# An antibody Fv against a CspA family cold shock protein

The surface covered by the binder spanned strands, helical segments and a loop of a CspA family cold shock protein from Mucilaginibacter. It presented tyrosines, a methionine and a histidine alongside a run of serines and several acidic side chains. All structures were computed, so every effect on binding is a prediction and none a measurement.

Target sequence: MATSQNQKAYVTDMERDLTFFGSVKSLTEHNGILTICMSEAAVYEYSSSNYLYQEVEISFSRPKSVIHIEEA

Starting Fv: VH: QVQLVQSGAEVKKPGASVKVSCKASGYTSYIPYMNWVRQAPRQGLEWMGMINLYSDNTRYAQKFKDRVTMTRDTSTSTVYMELSSLRSEDTAVYYCARLEFNIGGARAFDYWGQGTLVTVSS VL: DIVMTQTPLSLSVTPGQPASISCRSSESLVNFFGGNSLYWYLHKPGQPPQLLIYLASNRYSGVPDRFSGSGSGTDFTLKISRVEAEDVGVYYCMQFKQFPFTFGGGTKVEIK

Computed backbone of the complex, before any changes:
Amino acid sequence: MATSQNQKAYVTDMERDLTFFGSVKSLTEHNGILTICMSEAAVYEYSSSNYLYQEVEISFSRPKSVIHIEEA
Amino acid sequence: QVQLVQSGAEVKKPGASVKVSCKASGYTSYIPYMNWVRQAPRQGLEWMGMINLYSDNTRYAQKFKDRVTMTRDTSTSTVYMELSSLRSEDTAVYYCARLEFNIGGARAFDYWGQGTLVTVSS
Amino acid sequence: DIVMTQTPLSLSVTPGQPASISCRSSESLVNFFGGNSLYWYLHKPGQPPQLLIYLASNRYSGVPDRFSGSGSGTDFTLKISRVEAEDVGVYYCMQFKQFPFTFGGGTKVEIK
Repeated sequence: MATSQNQKAYVTDMERDLTFFGSVKSLTEHNGILTICMSEAAVYEYSSSNYLYQEVEISFSRPKSVIHIEEA
Repeated sequence: QVQLVQSGAEVKKPGASVKVSCKASGYTSYIPYMNWVRQAPRQGLEWMGMINLYSDNTRYAQKFKDRVTMTRDTSTSTVYMELSSLRSEDTAVYYCARLEFNIGGARAFDYWGQGTLVTVSS
Repeated sequence: DIVMTQTPLSLSVTPGQPASISCRSSESLVNFFGGNSLYWYLHKPGQPPQLLIYLASNRYSGVPDRFSGSGSGTDFTLKISRVEAEDVGVYYCMQFKQFPFTFGGGTKVEIK
């Protein structure tokens, strides 16, 4: 499922045990790698729901197979 | 449907180790953790720890930290829990349970293995 | 560790009558998202535990609507509106708020 631009979403990196909650600025896929840019993202540990920090903007590229996206 | 099938019952002497397996079928890459929970006779449920199915990172309850090891074999979709230095108090049914990701960030142990009885006696 | 206290320890219920089980946590179970990280399981001997309620009040798929959960913060209740023979077993509350994950001591439900 693709998240539209500016939609709030939960983006979980299952391998790193991190969830990013914020506005998705862009989402692209190339050769099984997702590149995700988010703004105002709260970052927390997935397994515990412990809040860690907030990112004003963040961009990262990760294999699609370790990423779970849920629109808010 | 996800099914979790555990290895058979074991009888052990104090001081030995036991290694219980949990094989998943229908498993997907969206489930990051397998957990182990036990129940001793006439007692409640006790969480022992979990293993991340993407990184192999583990987290153990402090009570078991020095005696438990959790591992996985991705080629067979099997997770293992090994408990060493067994005592009679470790007599219990041991369950594997997956941690499921639900909408809105909710999590739950939604599928459990059938349980493995480990008896520790002299 | 978060201590989960259940009452009563056991219930003996006439078929068709309601049952109510209380669970109290030593710390708030409200997570970062504002949800209550409290879960109810039914454990029958010889079977694995089965999930009934997630996030305090949501019925898991396939769970009959005679089961309902309520409460927030530190005080939670599971209600069975009309107990049936298949509902016999030990009910556990459980928290997923913080490590280690902990269960209540259990409430045994029996039919009179």

Binder residues are labelled VH or VL and numbered sequentially along each chain; residues without a label belong to the target. Each candidate was made from and compared with the incumbent, the best design to that point.

## The CDR3 loops and VH CDR1

The first candidate carried proline in place of VH Ile103, which grazed Glu70. This edit improved predicted binding, and the candidate became the incumbent. Proline also only grazed Glu70, but VH Phe101 gained packing on Thr12. By restricting the backbone, proline may have positioned its neighbours better.

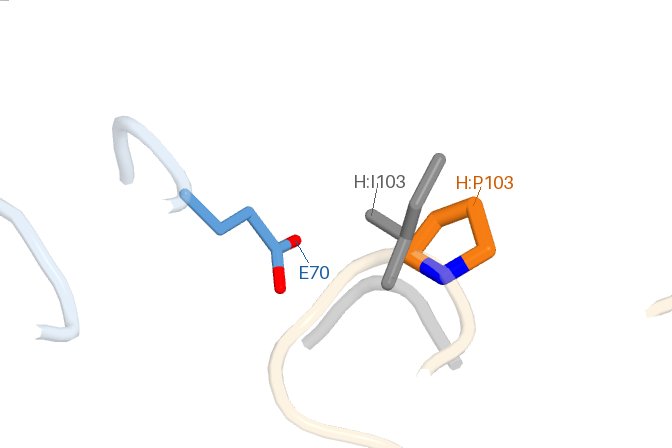
Proline (orange) in place of VH Ile103 (gray), with the target's Glu70 in blue. These views use one predicted model apiece and draw its polar contacts as dashes; the description keeps to bonds found in a majority of the models.

Tryptophan was put in place of VH Arg107, which packed on Tyr46 and hydrogen-bonded to its backbone and to Ser49. Following this edit, the modelled complex showed severely impaired binding. No reliable pose emerged, but a rigid indole probably could not reproduce the reach and hydrogen bonding of arginine.

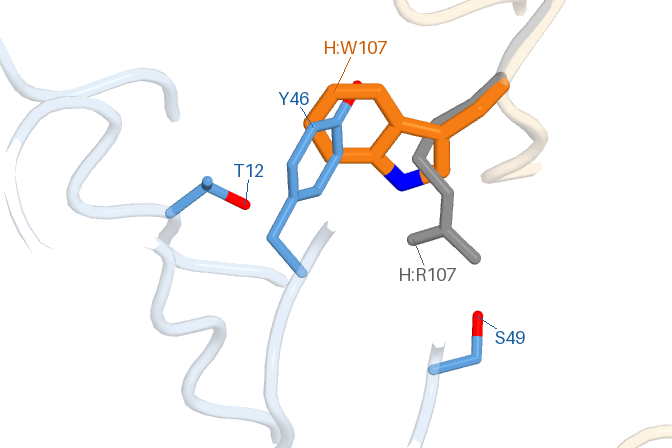
Tryptophan in place of VH Arg107, laid onto the earlier pose, with Thr12, Tyr46 and Ser49.

Next came isoleucine in place of VL Phe96, which had no persistent target contact. According to the model, this likely had little effect on binding, and it was not retained. Isoleucine brushed Ser47, Ser48 and Ser49, while VL CDR1 gained packing on Ala42 and Phe21, without evident benefit.

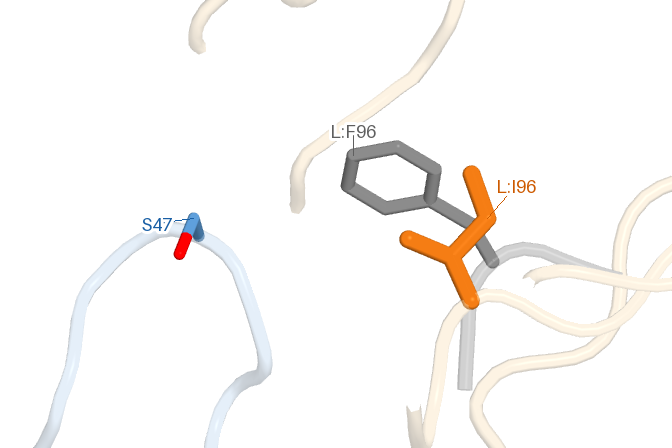
Isoleucine in place of VL Phe96, with Ser47.

Lysine was tried in place of VH Tyr33, which hydrogen-bonded to Asp17 and lay against both Asp17 and Ser47. The predicted affinity trailed the incumbent's. Lysine rested on Tyr46 and Ser47 but formed no salt bridge with Asp17, and VH Phe101 lost its packing on Thr12, Met14 and Tyr46. New contacts elsewhere, including hydrogen bonds to Tyr46 and Glu70, apparently did not compensate.

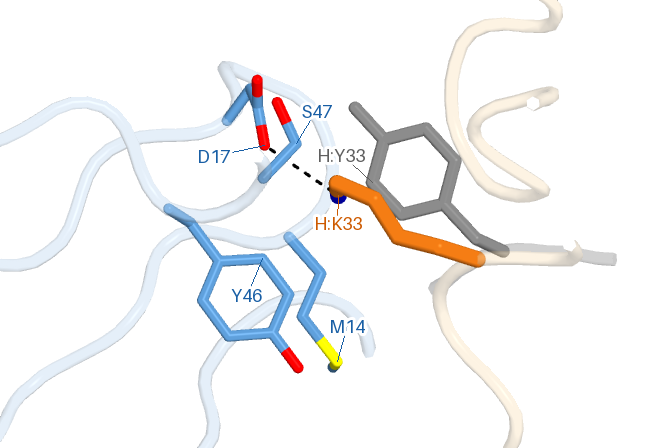
Lysine in place of VH Tyr33, with Met14, Asp17, Tyr46 and Ser47.

Aspartate in place of VL Lys97 reversed the charge of a residue that scarcely reached Ser48. Binding was expected to persist about unchanged, and the incumbent stood. Aspartate was similarly peripheral, suggesting that charge mattered little here, and added packing elsewhere on Tyr46 and Ala42 brought no advantage.

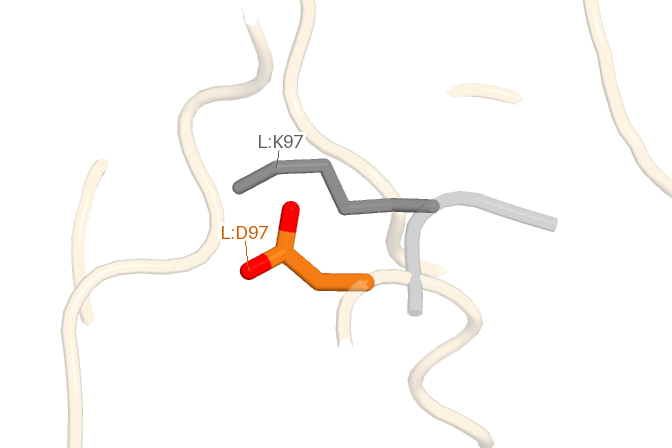
Aspartate in place of VL Lys97, with no target residue near enough to draw.

Glutamate was put in place of VH Phe101, whose ring lay against Thr12, Met14, Tyr46 and His68. In this binder, the edit greatly impaired predicted binding. The complex could not be modelled with confidence, although burying a carboxylate in this largely uncharged patch would plausibly be costly.

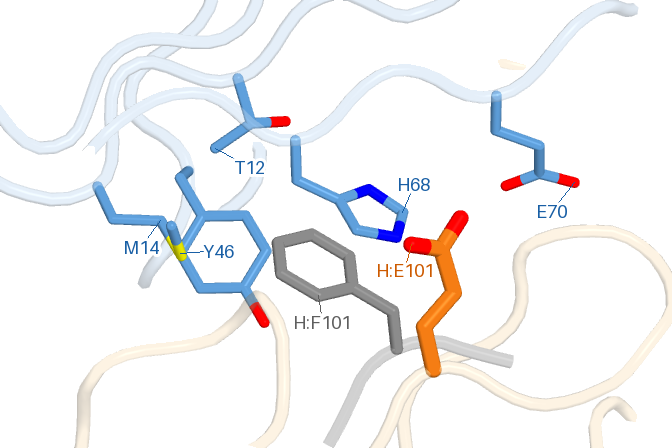
Glutamate in place of VH Phe101, laid onto the earlier pose, with Thr12, Met14, Tyr46, His68 and Glu70.

## VH CDR2 together with the CDR3 loops

One candidate combined asparagine in place of VH Tyr54, which covered Met14, Glu15 and Val66, with lysine in place of VL Phe99, which covered Ser47 and Ser48. Following these edits, computed binding was far weaker, and no dependable pose was obtained. Lost aromatic packing was a likely cause, but neither edit was tested alone.

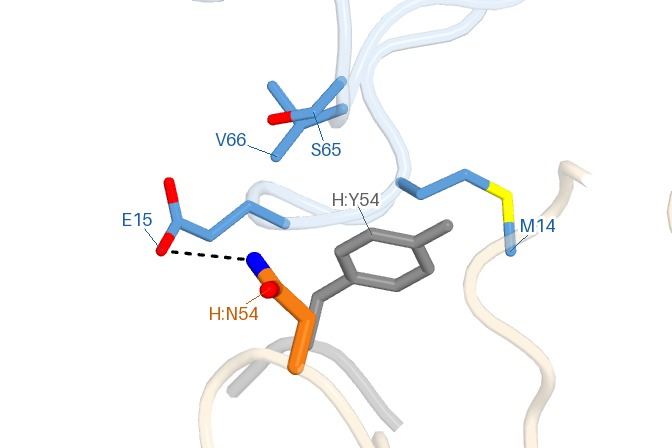
Asparagine in place of VH Tyr54, with Met14, Glu15, Ser65 and Val66.

Another had asparagine in place of both VH Ser55, which grazed Glu15, and VH Phe101, with its contacts to Thr12, Met14, Tyr46 and His68. The model indicated that the pair likely diminished binding greatly. VH Asn55 hydrogen-bonded to the Glu15 backbone, but VH Asn101 retained only the Tyr46 contact. Loss of the ring would fit the glutamate result, though the two edits were not separated.

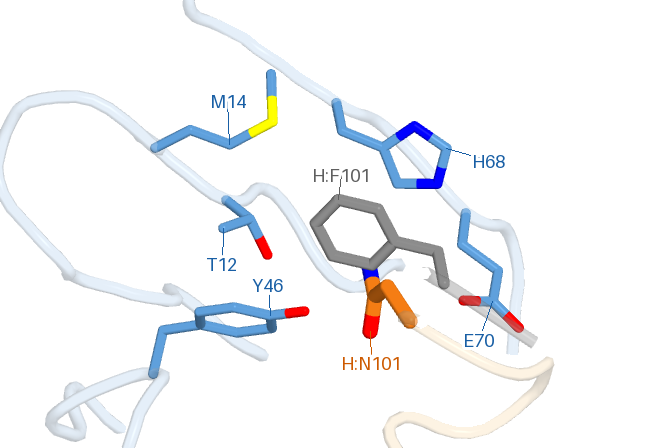
Asparagine in place of VH Phe101, with Thr12, Met14, Tyr46, His68 and Glu70.

## VL CDR1 and the base of VH CDR3

Tyrosine was introduced in place of VL Phe32, which rested on Tyr51. The predicted affinity roughly equalled that of the incumbent, which was kept. Tyrosine contacted Ala42 as well as Tyr51, and its hydroxyl seemed to add little.

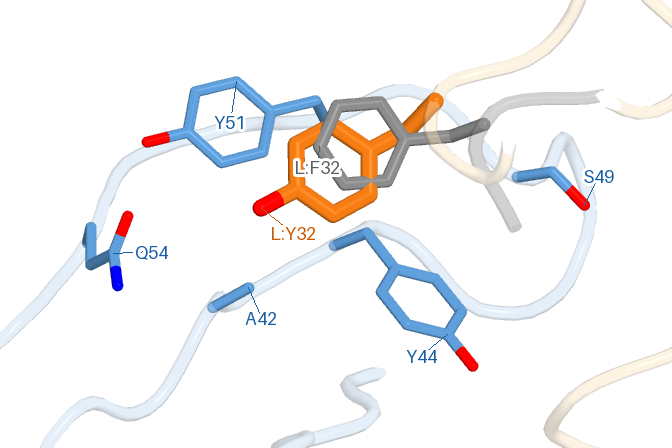
Tyrosine in place of VL Phe32, with Ala42, Tyr44, Ser49, Tyr51 and Gln54.

Valine in place of VH Leu99 shortened a side chain that just reached Tyr46. Binding was expected to remain much the same, and leucine stayed. Valine made no lasting contact, while VH Pro103 gained packing on Glu70 and VL Phe32 on Ala42. The leucine contact had probably contributed little.

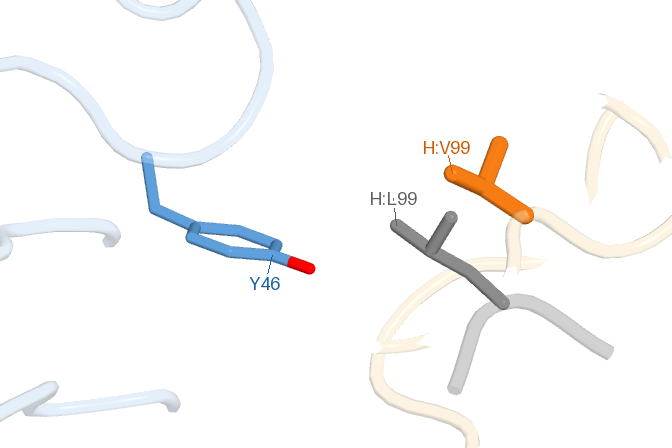
Valine in place of VH Leu99, with Tyr46.

Valine was also tried in place of VL Phe32, removing the ring beside Tyr51. The edit had no appreciable effect on predicted binding and was not carried forward. Valine packed against Tyr44 and Ser49 instead, suggesting that this region offered alternative contacts to a smaller side chain.

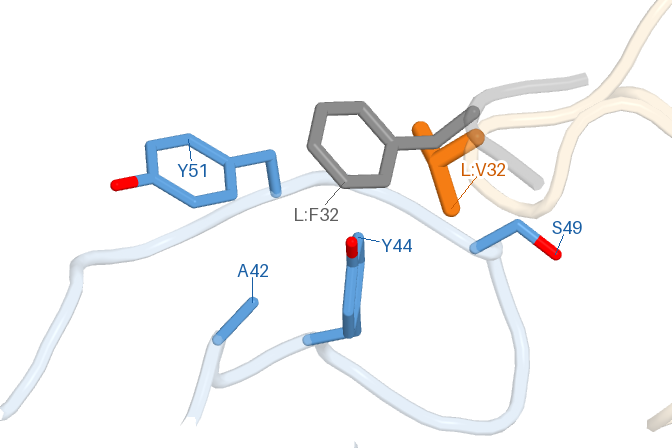
Valine in place of VL Phe32, with Ala42, Tyr44, Ser49 and Tyr51.

## VL CDR3 and the surrounding loops

Asparagine in place of VL Phe96 was paired with phenylalanine in place of VL Gln98; neither original residue contacted the target consistently. Following these edits, the modelled complex showed improved binding, and this candidate became the incumbent. VL Asn96 brushed Ser47 and Ser48, whereas VL Phe98 found no steady partner. The VL Lys97 backbone gained a hydrogen bond to Asn50 and VH Leu99 packed on Ser47, though VH Pro32 lost Met14. The loop may have settled more favorably, but this candidate alone could not credit either edit.

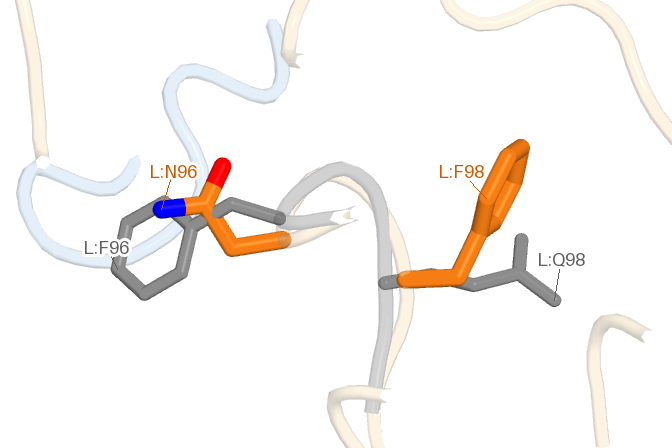
Asparagine in place of VL Phe96 and phenylalanine in place of VL Gln98, with the old binder laid onto the new pose and no target residue near enough to draw.

Tryptophan was put in place of VH Asn102, whose backbone hydrogen-bonded to Tyr46. By the model's account, this likely diminished binding. Tryptophan made no stable contact, the backbone bond from VH Glu100 to Tyr46 also disappeared, and VH Phe101 lost Met14. The bulky ring probably disturbed the loop, despite some new packing elsewhere.

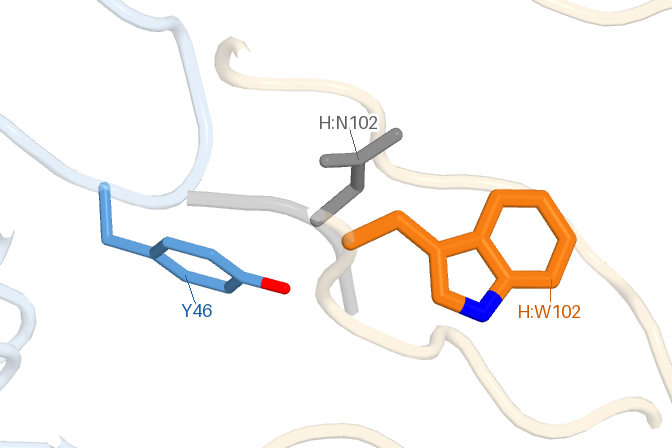
Tryptophan in place of VH Asn102, with Tyr46.

Lysine in place of VH Ser55, which now lay against Glu15, accompanied isoleucine in place of VL Phe33, which contacted Tyr10 and Tyr44. The predicted affinity fell far behind the incumbent's. Lysine touched Glu15 without a salt bridge, and isoleucine kept Tyr10 but exchanged Tyr44 for Phe21. Among other shifts, VH Tyr30 lost His68. Either reduced aromatic packing or poor tolerance of a larger residue at VH position 55 could have been responsible.

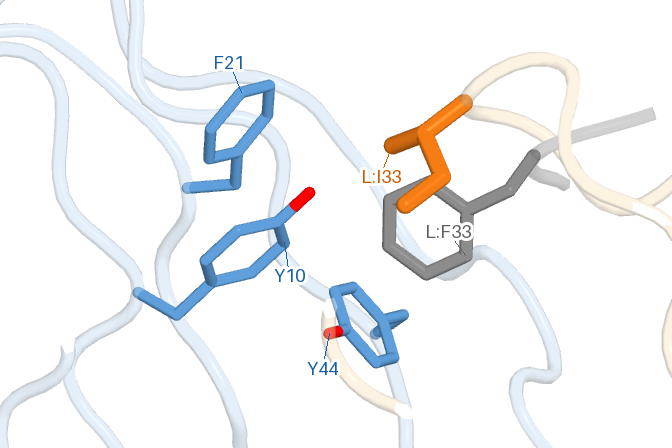
Isoleucine in place of VL Phe33, with Tyr10, Phe21 and Tyr44.

Threonine in place of VH Tyr30, which packed on Met14 and His68, was combined with serine in place of VH Ile31, which lacked a steady contact. With both applied, binding was expected to strengthen, and the candidate became the incumbent. Threonine kept Met14 and serine grazed it. VH Pro32 regained Met14, VH Tyr33 packed on Tyr46, and the VH Gly104 backbone bonded to Glu70, although VH Glu100 and VH Asn102 lost their backbone bonds to Tyr46. The smaller pair may have let VH CDR1 seat better, with neither edit's share established.

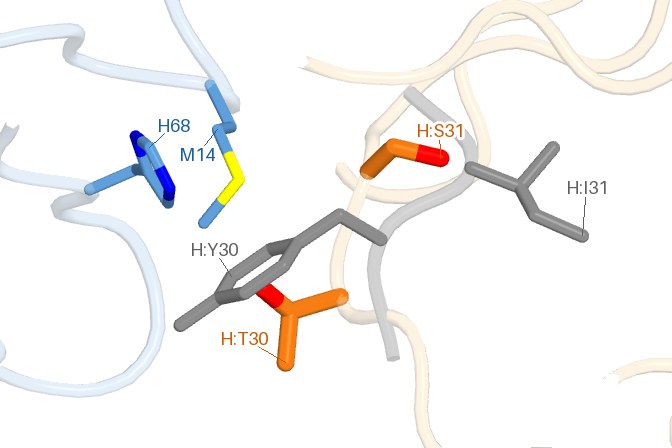
Threonine in place of VH Tyr30 and serine in place of VH Ile31, with Met14 and His68.

Glutamine in place of VL Phe98, which had no consistent contact, restored the starting residue. The edit improved predicted binding and was retained. Glutamine only brushed Ser48, so the contacts did not explain the gain. The result suggested that VL Asn96 had driven the earlier paired improvement, although the background had since changed.

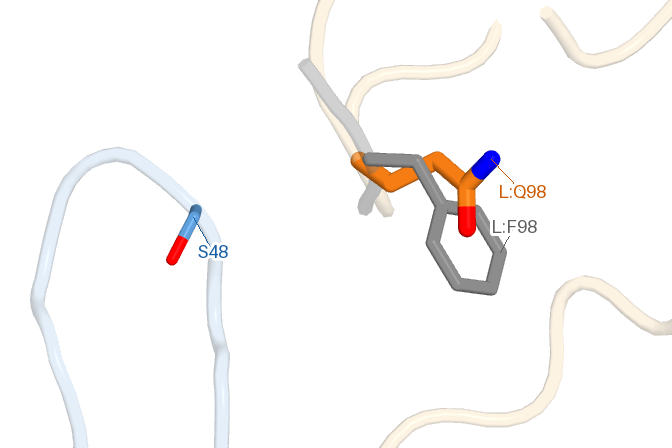
Glutamine in place of VL Phe98, with Ser48.

## The interface as a whole

This last candidate was the best overall, with far better predicted binding than the start and a confidently modelled interface. It differed from the start in carrying VH Thr30, VH Ser31, VH Pro103 and VL Asn96.

Final Fv: VH: QVQLVQSGAEVKKPGASVKVSCKASGYTSTSPYMNWVRQAPRQGLEWMGMINLYSDNTRYAQKFKDRVTMTRDTSTSTVYMELSSLRSEDTAVYYCARLEFNPGGARAFDYWGQGTLVTVSS VL: DIVMTQTPLSLSVTPGQPASISCRSSESLVNFFGGNSLYWYLHKPGQPPQLLIYLASNRYSGVPDRFSGSGSGTDFTLKISRVEAEDVGVYYCMQNKQFPFTFGGGTKVEIK

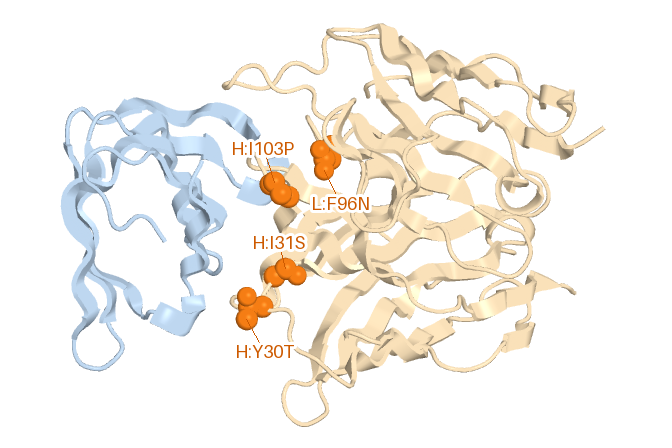
The final complex, with the target in pale blue, the binder in pale orange and side chains that differ from the start as orange spheres.

The predictions favored an aromatic ring at VH 101 against Thr12, Met14, Tyr46 and His68, arginine at VH 107 bonding to Ser49 and the backbone of Tyr46 and Ser47, and tyrosine at VH 33 bonding to Asp17. They also supported keeping VH Tyr54, VH Ser55, VL Phe33 and VL Phe99, though only through paired edits. The salt bridge from VH Arg59 to Glu45 was present in both the starting and final designs but was never tested.

Around this core, the predictions favored proline at VH 103, small polar residues at VH 30 and VH 31 together, and neutral amides at VL 96 and VL 98. VL 32, VL 97 and VH 99 tolerated the edits tried. The changes to avoid were charged replacements for the central aromatic rings and tryptophan at VH 102 or VH 107.